Designing a minibinder against a NifU N-terminal domain protein

The target is a NifU N-terminal domain-containing protein from the Nitrospinae/Tectomicrobia group, of a family involved in iron-sulfur cluster assembly. The sequence used may be a single domain of it.

Target sequence: MTPAFVDAHHYSETVLGHIAEPHNVGAIERPDAVGRGTNPSCGDEVTLYLRFEGERVAEAKMEILGCGAITASMSALTDMAGGKTAEELMAITPEQIAEHLGGLPRHKRHCAQLAQRVLRDALKDRA

The site combines a helix running from Glu13 to Ala20, its flanking residues His10, Tyr11 and Glu21, and strand and loop segments around Gly43 and Leu65 to Gly68. The 63-residue binder meets it with its second and third helices.

Starting binder: SRIVEEFRRALRRNPGELSAIFRAFYRRVKKMPDSEERLEILNEMVEIMDEHYRRLREEARRR

Predicted complex (target, then binder):
């Protein structure tokens, strides 16, 4: 059972781990793609850096000023991005990000959506 | 709980070290036996962290 968005206020152990020890934090010196996004309601600011080798992502890194849920969403997204083509990246949904996290509270859906928008922003010149 | 109050005080004393403080307390709490209480403590810590972040952002915008 892998519901993406749950009717609960608690974060899963997986989400909490990503919040405490986020994956792939930092910038890439010579990135092939950079995406940015904000959430004006809470002040979240997100940057995603991608480097490709051939047609597949070799490195994904991110920088965040934001709450726990957006941090977890971006940490998961950067894990999911490794080895994917741009086409495969464009297919990643907020539901898939949330499933990777073991579920995300329904009221935090917008954080997974922001992560997707940042990814799509990074890929806008490659499509 | 006592750990949560320690966490809240640590953030007040060092407001610019939010991520490092959360990580340190997370690692400490994870040493407790796996239980609903442990999960509740971790979740309460995240709520405190998120509120602290929001206050810092509000202050920065008003300067």
């Amino acid at each position: 059972m892998t519901p993406a968005f749950v009717d609960a206020h608690h974060y899963s152990e997986t989400v909490l781990g990503h919040i405490a020890e986020p994956h792939n934090v930092g910038a890439i010196e010579r990135p092939d793609a950079v995406g940015r996004g904000t959430n004006p309601s809470c002040g979240d600011e997100v940057t995603l850096y991608l480097r490709f080798e051939g047609e597949r992502v070799a490195e994904a890194k991110m920088e965040i000023l934001g709450c726990g849920a957006i941090t977890a969403s971006m940490s998961a997204l950067t894990d999911m991005a490794g080895g994917k083509t741009a086409e495969e990246l464009m297919a990643i949904t907020p539901e898939q990000i949330a499933e990777h996290l073991g579920g995300l509270p329904r009221h935090k859906r917008h954080c997974a959506q922001l992560a997707q928008r940042v990814l799509r922003d990074a890929l806008k010149d490659r499509a | 709980s006592r750990i949560v109050e320690e966490f809240r005080r640590a953030l007040r004393r060092n407001p610019g070290e939010l991520s490092a403080i959360f990580r340190a307390f997370y690692r400490r709490v994870k040493k407790m036996p796996d239980s609903e209480e442990r999960l509740e403590i971790l979740n309460e810590m995240v709520e405190i962290m998120d509120e602290h972040y929001r206050r810092l952002r509000e202050e920065a915008r008003r300067r």

Every structure and binding outcome here is computed, and none has been measured. Each round edits the binder and is compared with the incumbent, the best design so far.

Round 1. What happens with valine in place of Phe22, which rests on target Ile19 and Ala20, and glutamine in place of Glu40, which lies against target His10? Result: The pair is predicted to weaken binding. Val22 reaches only Ala20, Gln40 has no lasting contact, and binder Tyr26 slips off target Leu16. Lost hydrophobic cover may be responsible, though neither edit is tested alone.

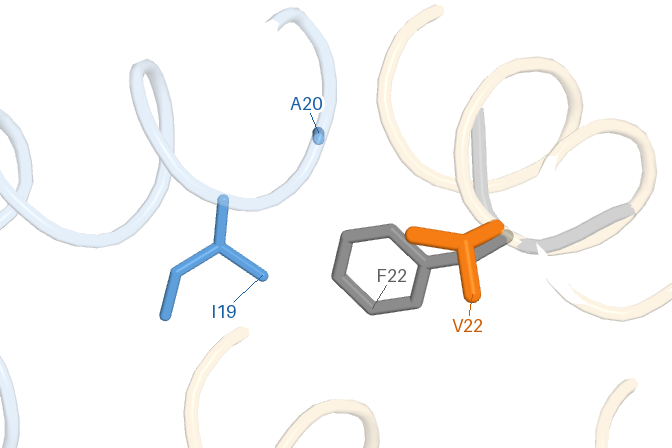
Valine in place of Phe22 beside Ile19 and Ala20, with the old side chain gray, the new one orange and target residues blue, as in all close-ups. Only one of the repeated predictions is pictured each time, with dashes for its possible hydrogen bonds; the text goes by what most predictions agree on, which may be fewer bonds.

Round 2. How does valine do in place of Leu42, which touches target Leu16? Result: Predicted binding is worse. Val42 still meets Leu16, so the contacts alone do not explain it; the shorter, branched side chain may fit less snugly or suit the helix less well.

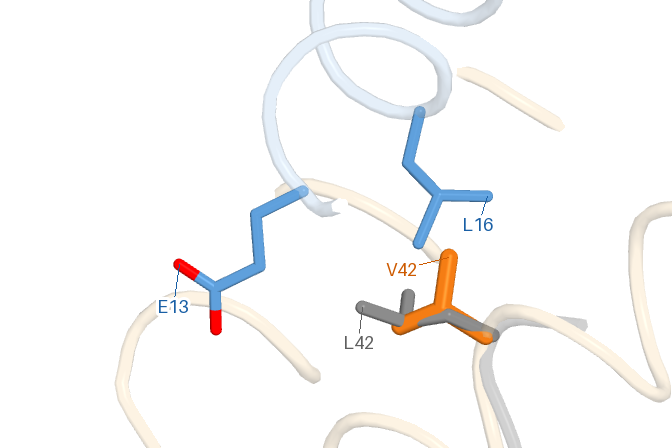
Valine in place of Leu42, with target Glu13 and Leu16.

Round 3. What about serine in place of Glu40, the neighbor of target His10? Result: Predicted binding is essentially unchanged, and the incumbent stays. Ser40 makes no persistent contact, which suggests that touching His10 from here matters little.

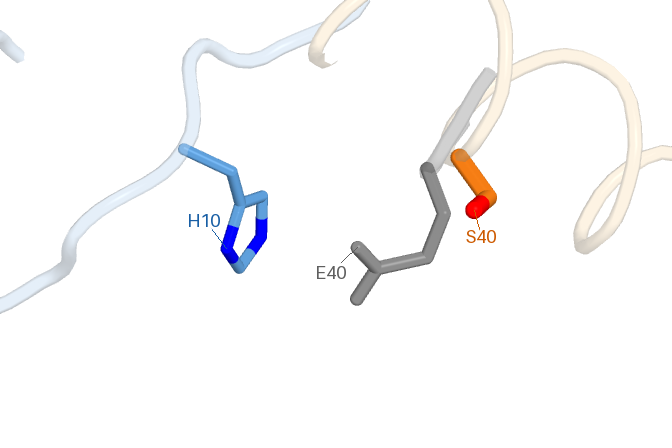
Serine in place of Glu40, with target His10.

Round 4. What comes of tryptophan in place of Phe22, over target Ile19 and Ala20, with lysine in place of Asp34, a loop residue near the like charge of target Glu13? Result: These edits are predicted to impair binding severely. Trp22 keeps both partners, Lys34 finds none, and binder Tyr53 loses its hydrogen bond to the backbone of target Leu65. The larger ring may fit poorly, but the cause is not isolated.

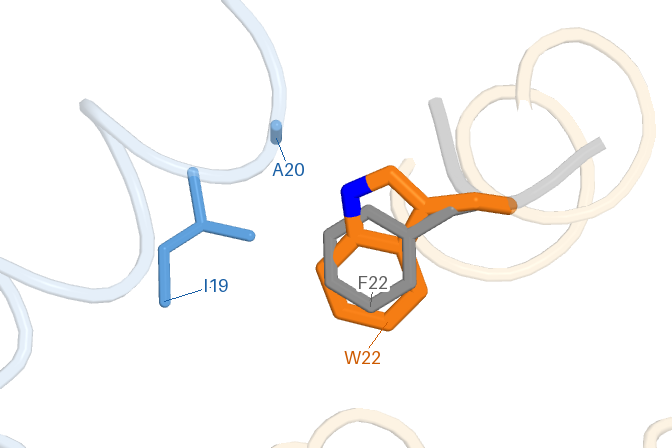
Tryptophan in place of Phe22, with target Ile19 and Ala20.

Round 5. How does the binder fare with aspartate in place of Glu40, beside target His10, and isoleucine in place of Val46, against target Tyr11 and Ile19? Result: It is predicted to bind far worse, and no reliable bound arrangement emerges. With position 40 tolerating serine, crowding at 46 is a plausible suspect, although aspartate could also unsettle the helix.

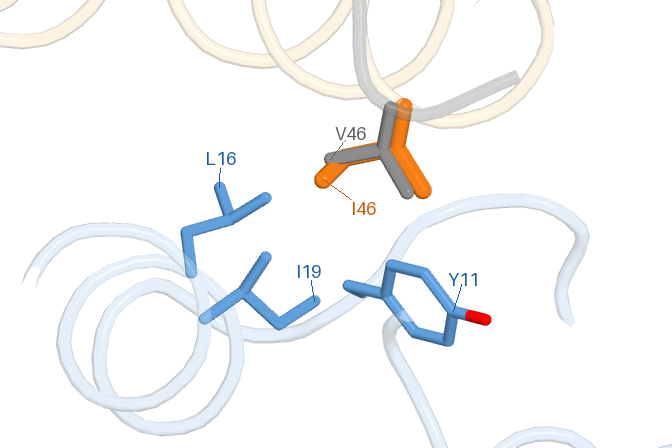
Isoleucine in place of Val46, with target Tyr11, Leu16 and Ile19.

Round 6. What follows from aspartate in place of Tyr26, which covers target Leu16, Gly17 and Ala20, and leucine in place of Lys30, which pairs with target Glu13? Result: The combination is predicted to diminish binding sharply, leaving the binder's placement uncertain. Trading a ring for a charge over a nonpolar patch, while removing a salt bridge, probably costs too much.

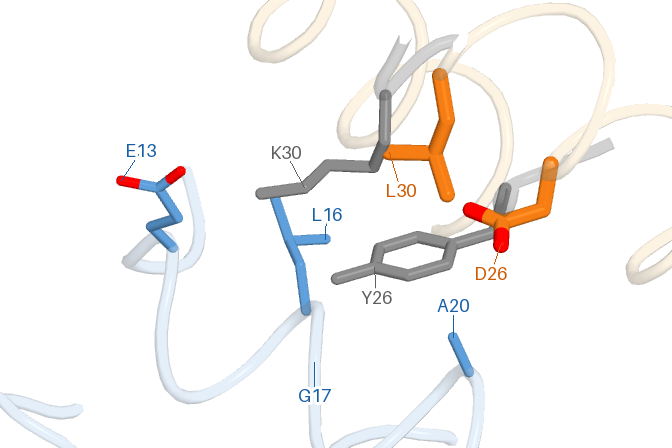
Aspartate in place of Tyr26 and leucine in place of Lys30, with target Glu13, Leu16, Gly17 and Ala20.

Round 7. What does tryptophan do in place of Phe22, on target Ile19 and Ala20, when joined by lysine in place of Glu40, next to target His10? Result: Binding is predicted to weaken greatly, with no trustworthy model of the complex. Tryptophan is common to this round and round 4, which hints at excess bulk without proving it.

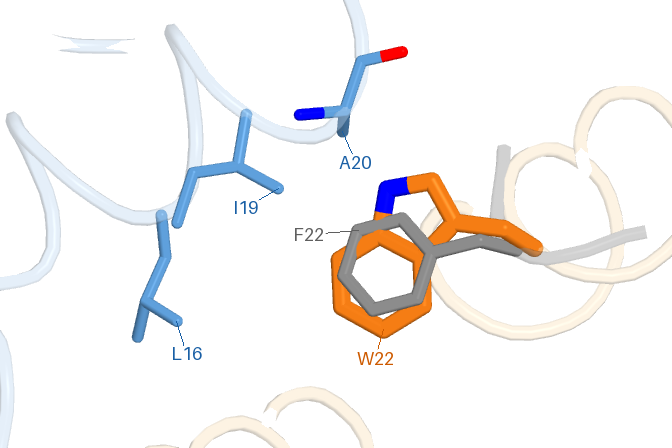
Tryptophan in place of Phe22, with target Leu16, Ile19 and Ala20.

Round 8. What is the effect of phenylalanine in place of Tyr53, which lies on target Leu65 and Gly66 and hydrogen-bonds to their backbone and that of Gly43? Result: This edit is predicted to boost binding greatly, and it enters the incumbent. Phe53 gives up the hydrogen bonds and sits against all three residues. Glycines leave flat backbone exposed, and the ring may settle there better without a hydroxyl that must shed water and align with partners.

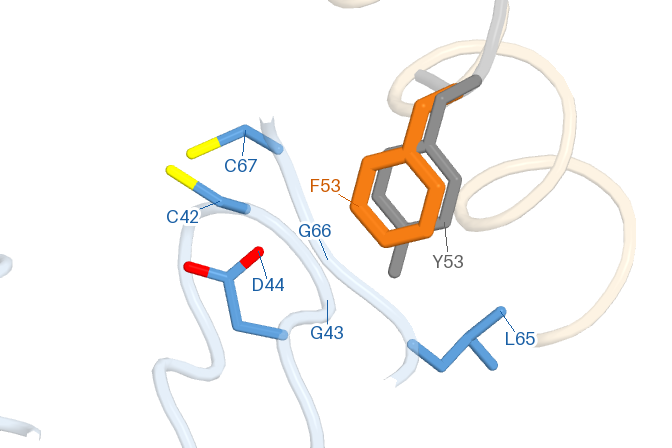
Phenylalanine in place of Tyr53, with target Gly43, Leu65 and Gly66.

Round 9. What happens with serine in place of Asp34, near target Glu13, and methionine in place of Leu39, which now only grazes target Tyr11, Glu13 and Leu16? Result: Predicted binding holds about level, so neither edit is kept. Met39 settles on target Ser12, Glu13 and Leu16, while Ser34 has no stable contact. Binder Lys30 and Arg38 lose their salt bridges to Glu13, perhaps offsetting the closer packing.

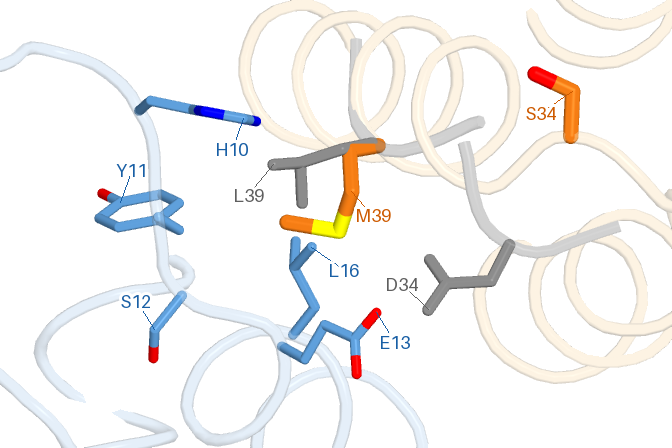
Methionine in place of Leu39 and serine in place of Asp34, with target Ser12, Glu13 and Leu16.

Round 10. What about arginine in place of Ser35, which has no regular target partner, and tyrosine in place of Met49, which brushes target Ile19 and Gly68? Result: Together they are predicted to strengthen binding, and both are carried forward. Tyr49 leans on target Cys67, Arg35 just reaches target Glu13, and binder Phe53 adds target Asp44, though binder Lys30 loses its salt bridge. Broader packing and a positive charge near Glu13 could each contribute.

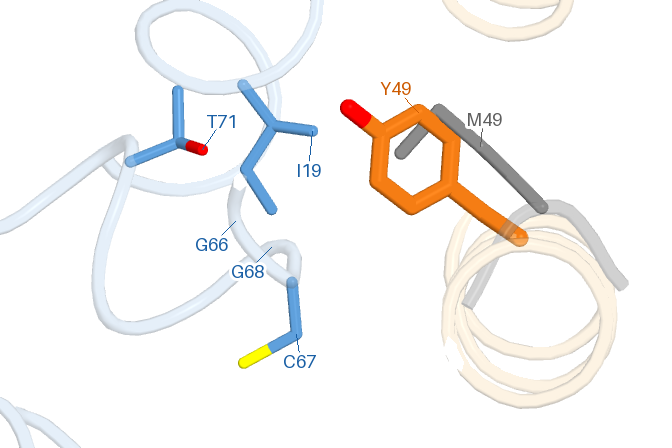
Tyrosine in place of Met49, with target Ile19, Cys67 and Gly68.

Round 11. How does arginine do in place of Phe22, the ring on target Ile19 and Ala20? Result: The design is predicted to bind much worse. Arg22 retains only Ile19, binder Arg23 leaves target Ala20 and Glu21, and binder Tyr26 leaves target Leu16. A flexible, charged side chain probably cannot seat this helix on the nonpolar patch as phenylalanine does.

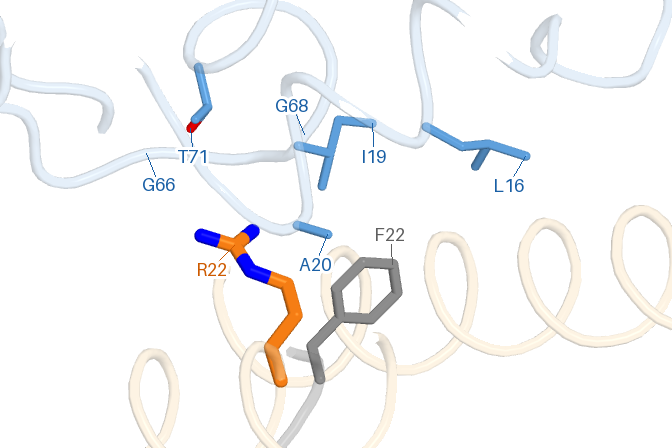
Arginine in place of Phe22, with target Leu16, Ile19 and Ala20.

Round 12. What comes of methionine in place of Leu39, now against target Glu13, and alanine in place of Val46, against target Tyr11 and Ile19? Result: The pair is predicted to improve binding and joins the incumbent. Met39 extends to target Leu16, and Ala46 keeps only Tyr11. Binder Asp50 gains a hydrogen bond to Tyr11, and binder Arg35 takes over from Arg38 in pairing with Glu13. A smaller residue at 46 may let the helix settle closer, but the credit cannot be divided.

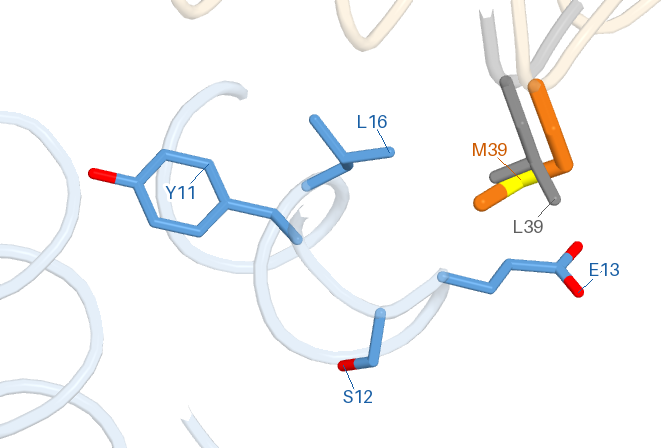
Methionine in place of Leu39, with target Glu13 and Leu16.

Round 13. What follows from tyrosine in place of Phe22, on target Ile19 and Ala20, with threonine in place of Asp50, which hydrogen-bonds to target Tyr11 and the Gly68 backbone and pairs with target Lys108? Result: These edits are predicted to diminish binding greatly. Tyr22 keeps its contacts, but Thr50 only skims the aspartate's partners. Losing that polar network is a likely cause, though the added hydroxyl at 22 may also count.

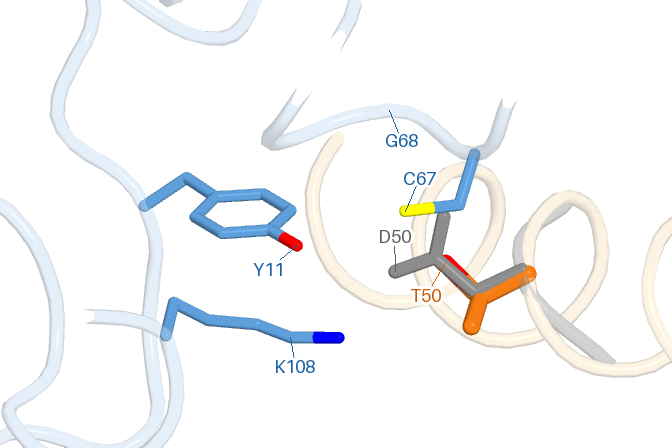
Threonine in place of Asp50, with target Tyr11, Gly68 and Lys108.

Round 14. How does the binder fare with glutamine in place of Tyr26, over target Leu16, Gly17 and Ala20, and methionine in place of Phe53, over target Gly43 and Leu65 to Cys67? Result: It is predicted to bind far worse. Gln26 holds only Ala20, Met53 holds only Leu65 and Gly66, and binder Arg61 loses its hydrogen bond to the backbone of target Pro40. Flexible chains seem to cover these shallow surfaces less well than rings.

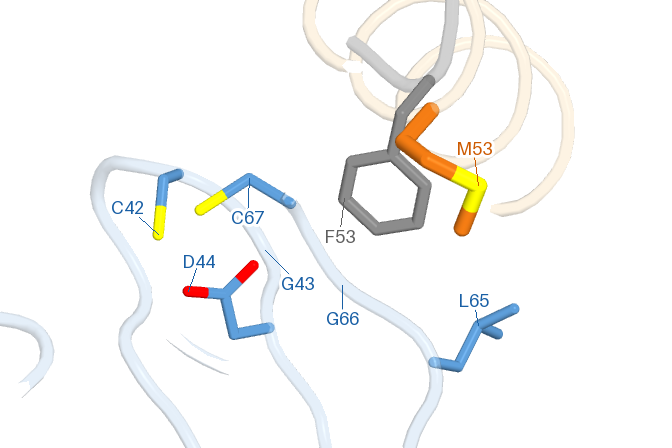
Methionine in place of Phe53, with target Gly43, Leu65, Gly66 and Cys67.

Round 15. What does lysine do in place of Arg23, which lies along target Ala20 and Glu21? Result: Predicted binding stays much the same, and arginine remains. Lys23 touches the same residues, suggesting that either long, positive side chain serves.

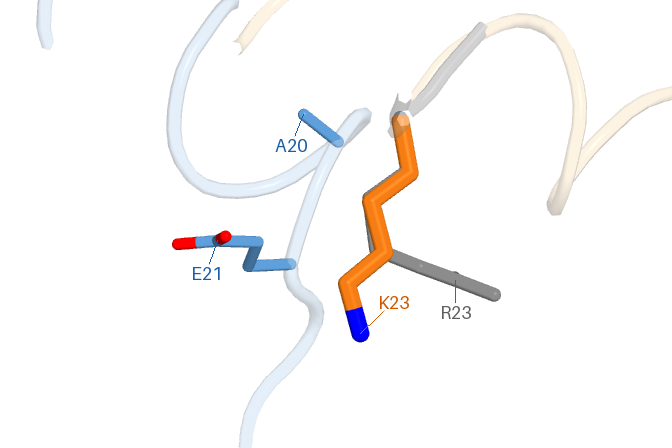
Lysine in place of Arg23, with target Ala20 and Glu21.

Round 16. What about asparagine in place of Arg23, along target Ala20 and Glu21, and serine in place of Asp50, which links target Tyr11, Gly68 and Lys108? Result: The edits are predicted to impair binding. Asn23 hydrogen-bonds to the Ala20 backbone but misses Glu21, and Ser50 keeps only glancing contacts. Shortening and neutralizing either side chain could explain the drop.

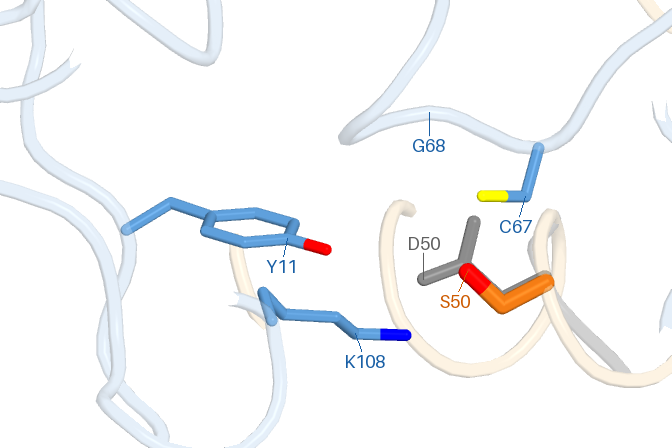
Serine in place of Asp50, with target Tyr11, Cys67, Gly68 and Lys108.

Round 17. What happens with proline in place of Arg23, beside target Ala20 and Glu21, and valine in place of Phe53, across target Gly43 and Leu65 to Cys67? Result: This pair is predicted to weaken binding. Pro23 touches only Ala20, Val53 only Gly66, and binder Arg61 lets go of target Pro40. Reduced coverage may be the reason, and proline may also strain the helix.

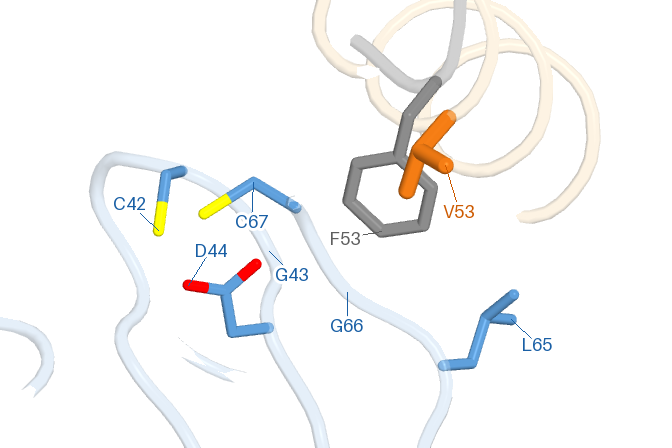
Valine in place of Phe53, with target Gly43, Leu65, Gly66 and Cys67.

The best design is the incumbent from round 12, carrying Arg35, Met39, Ala46, Tyr49 and Phe53. Its modelled interface is confident, and it is predicted to bind far better than the start.

Final binder: SRIVEEFRRALRRNPGELSAIFRAFYRRVKKMPDREERMEILNEMAEIYDEHFRRLREEARRR

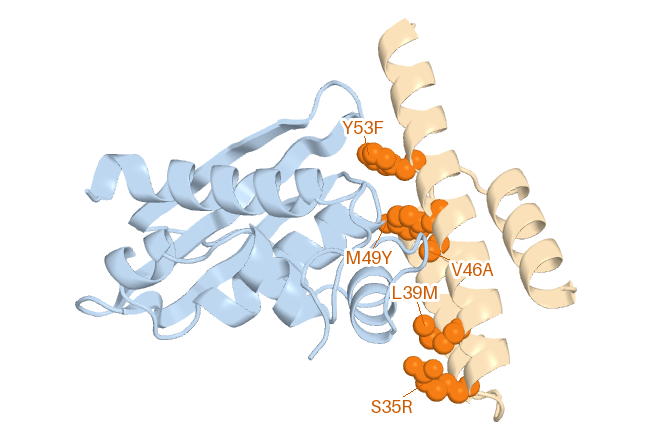
The final complex, with the target pale blue, the binder pale orange and side chains that differ from the start as orange spheres.

What does this target want from a binder? The predictions favor nonpolar cover for the target helix at Leu16 to Ala20, supplied by binder Phe22, Tyr26 and Leu42. On the glycine-rich surface around target Gly43 and Gly66, they favor phenylalanine at binder position 53, the clearest single gain. Tyr49, Arg35, Met39 and a small Ala46 are also favored, though only as the pairs in which they arrived.

Around this core, the favored design places binder Asp50 among target Tyr11, Gly68 and Lys108, and a long positive side chain at 23. Binder Arg27, Arg35 and Arg57 pair with target Glu21, Glu13 and Glu45 respectively, while binder Asn43 bonds to the backbone of target Tyr11, although positions 27, 43 and 57 are never varied. Binder position 40 tolerates serine.

The predictions argue against arginine at 22, valine at 42 and a ring hydroxyl at 53. Less directly, from paired edits, they discourage other replacements of Phe22, extra bulk at 46, loss of the rings at 26 and 53, and removal of the carboxylate at 50.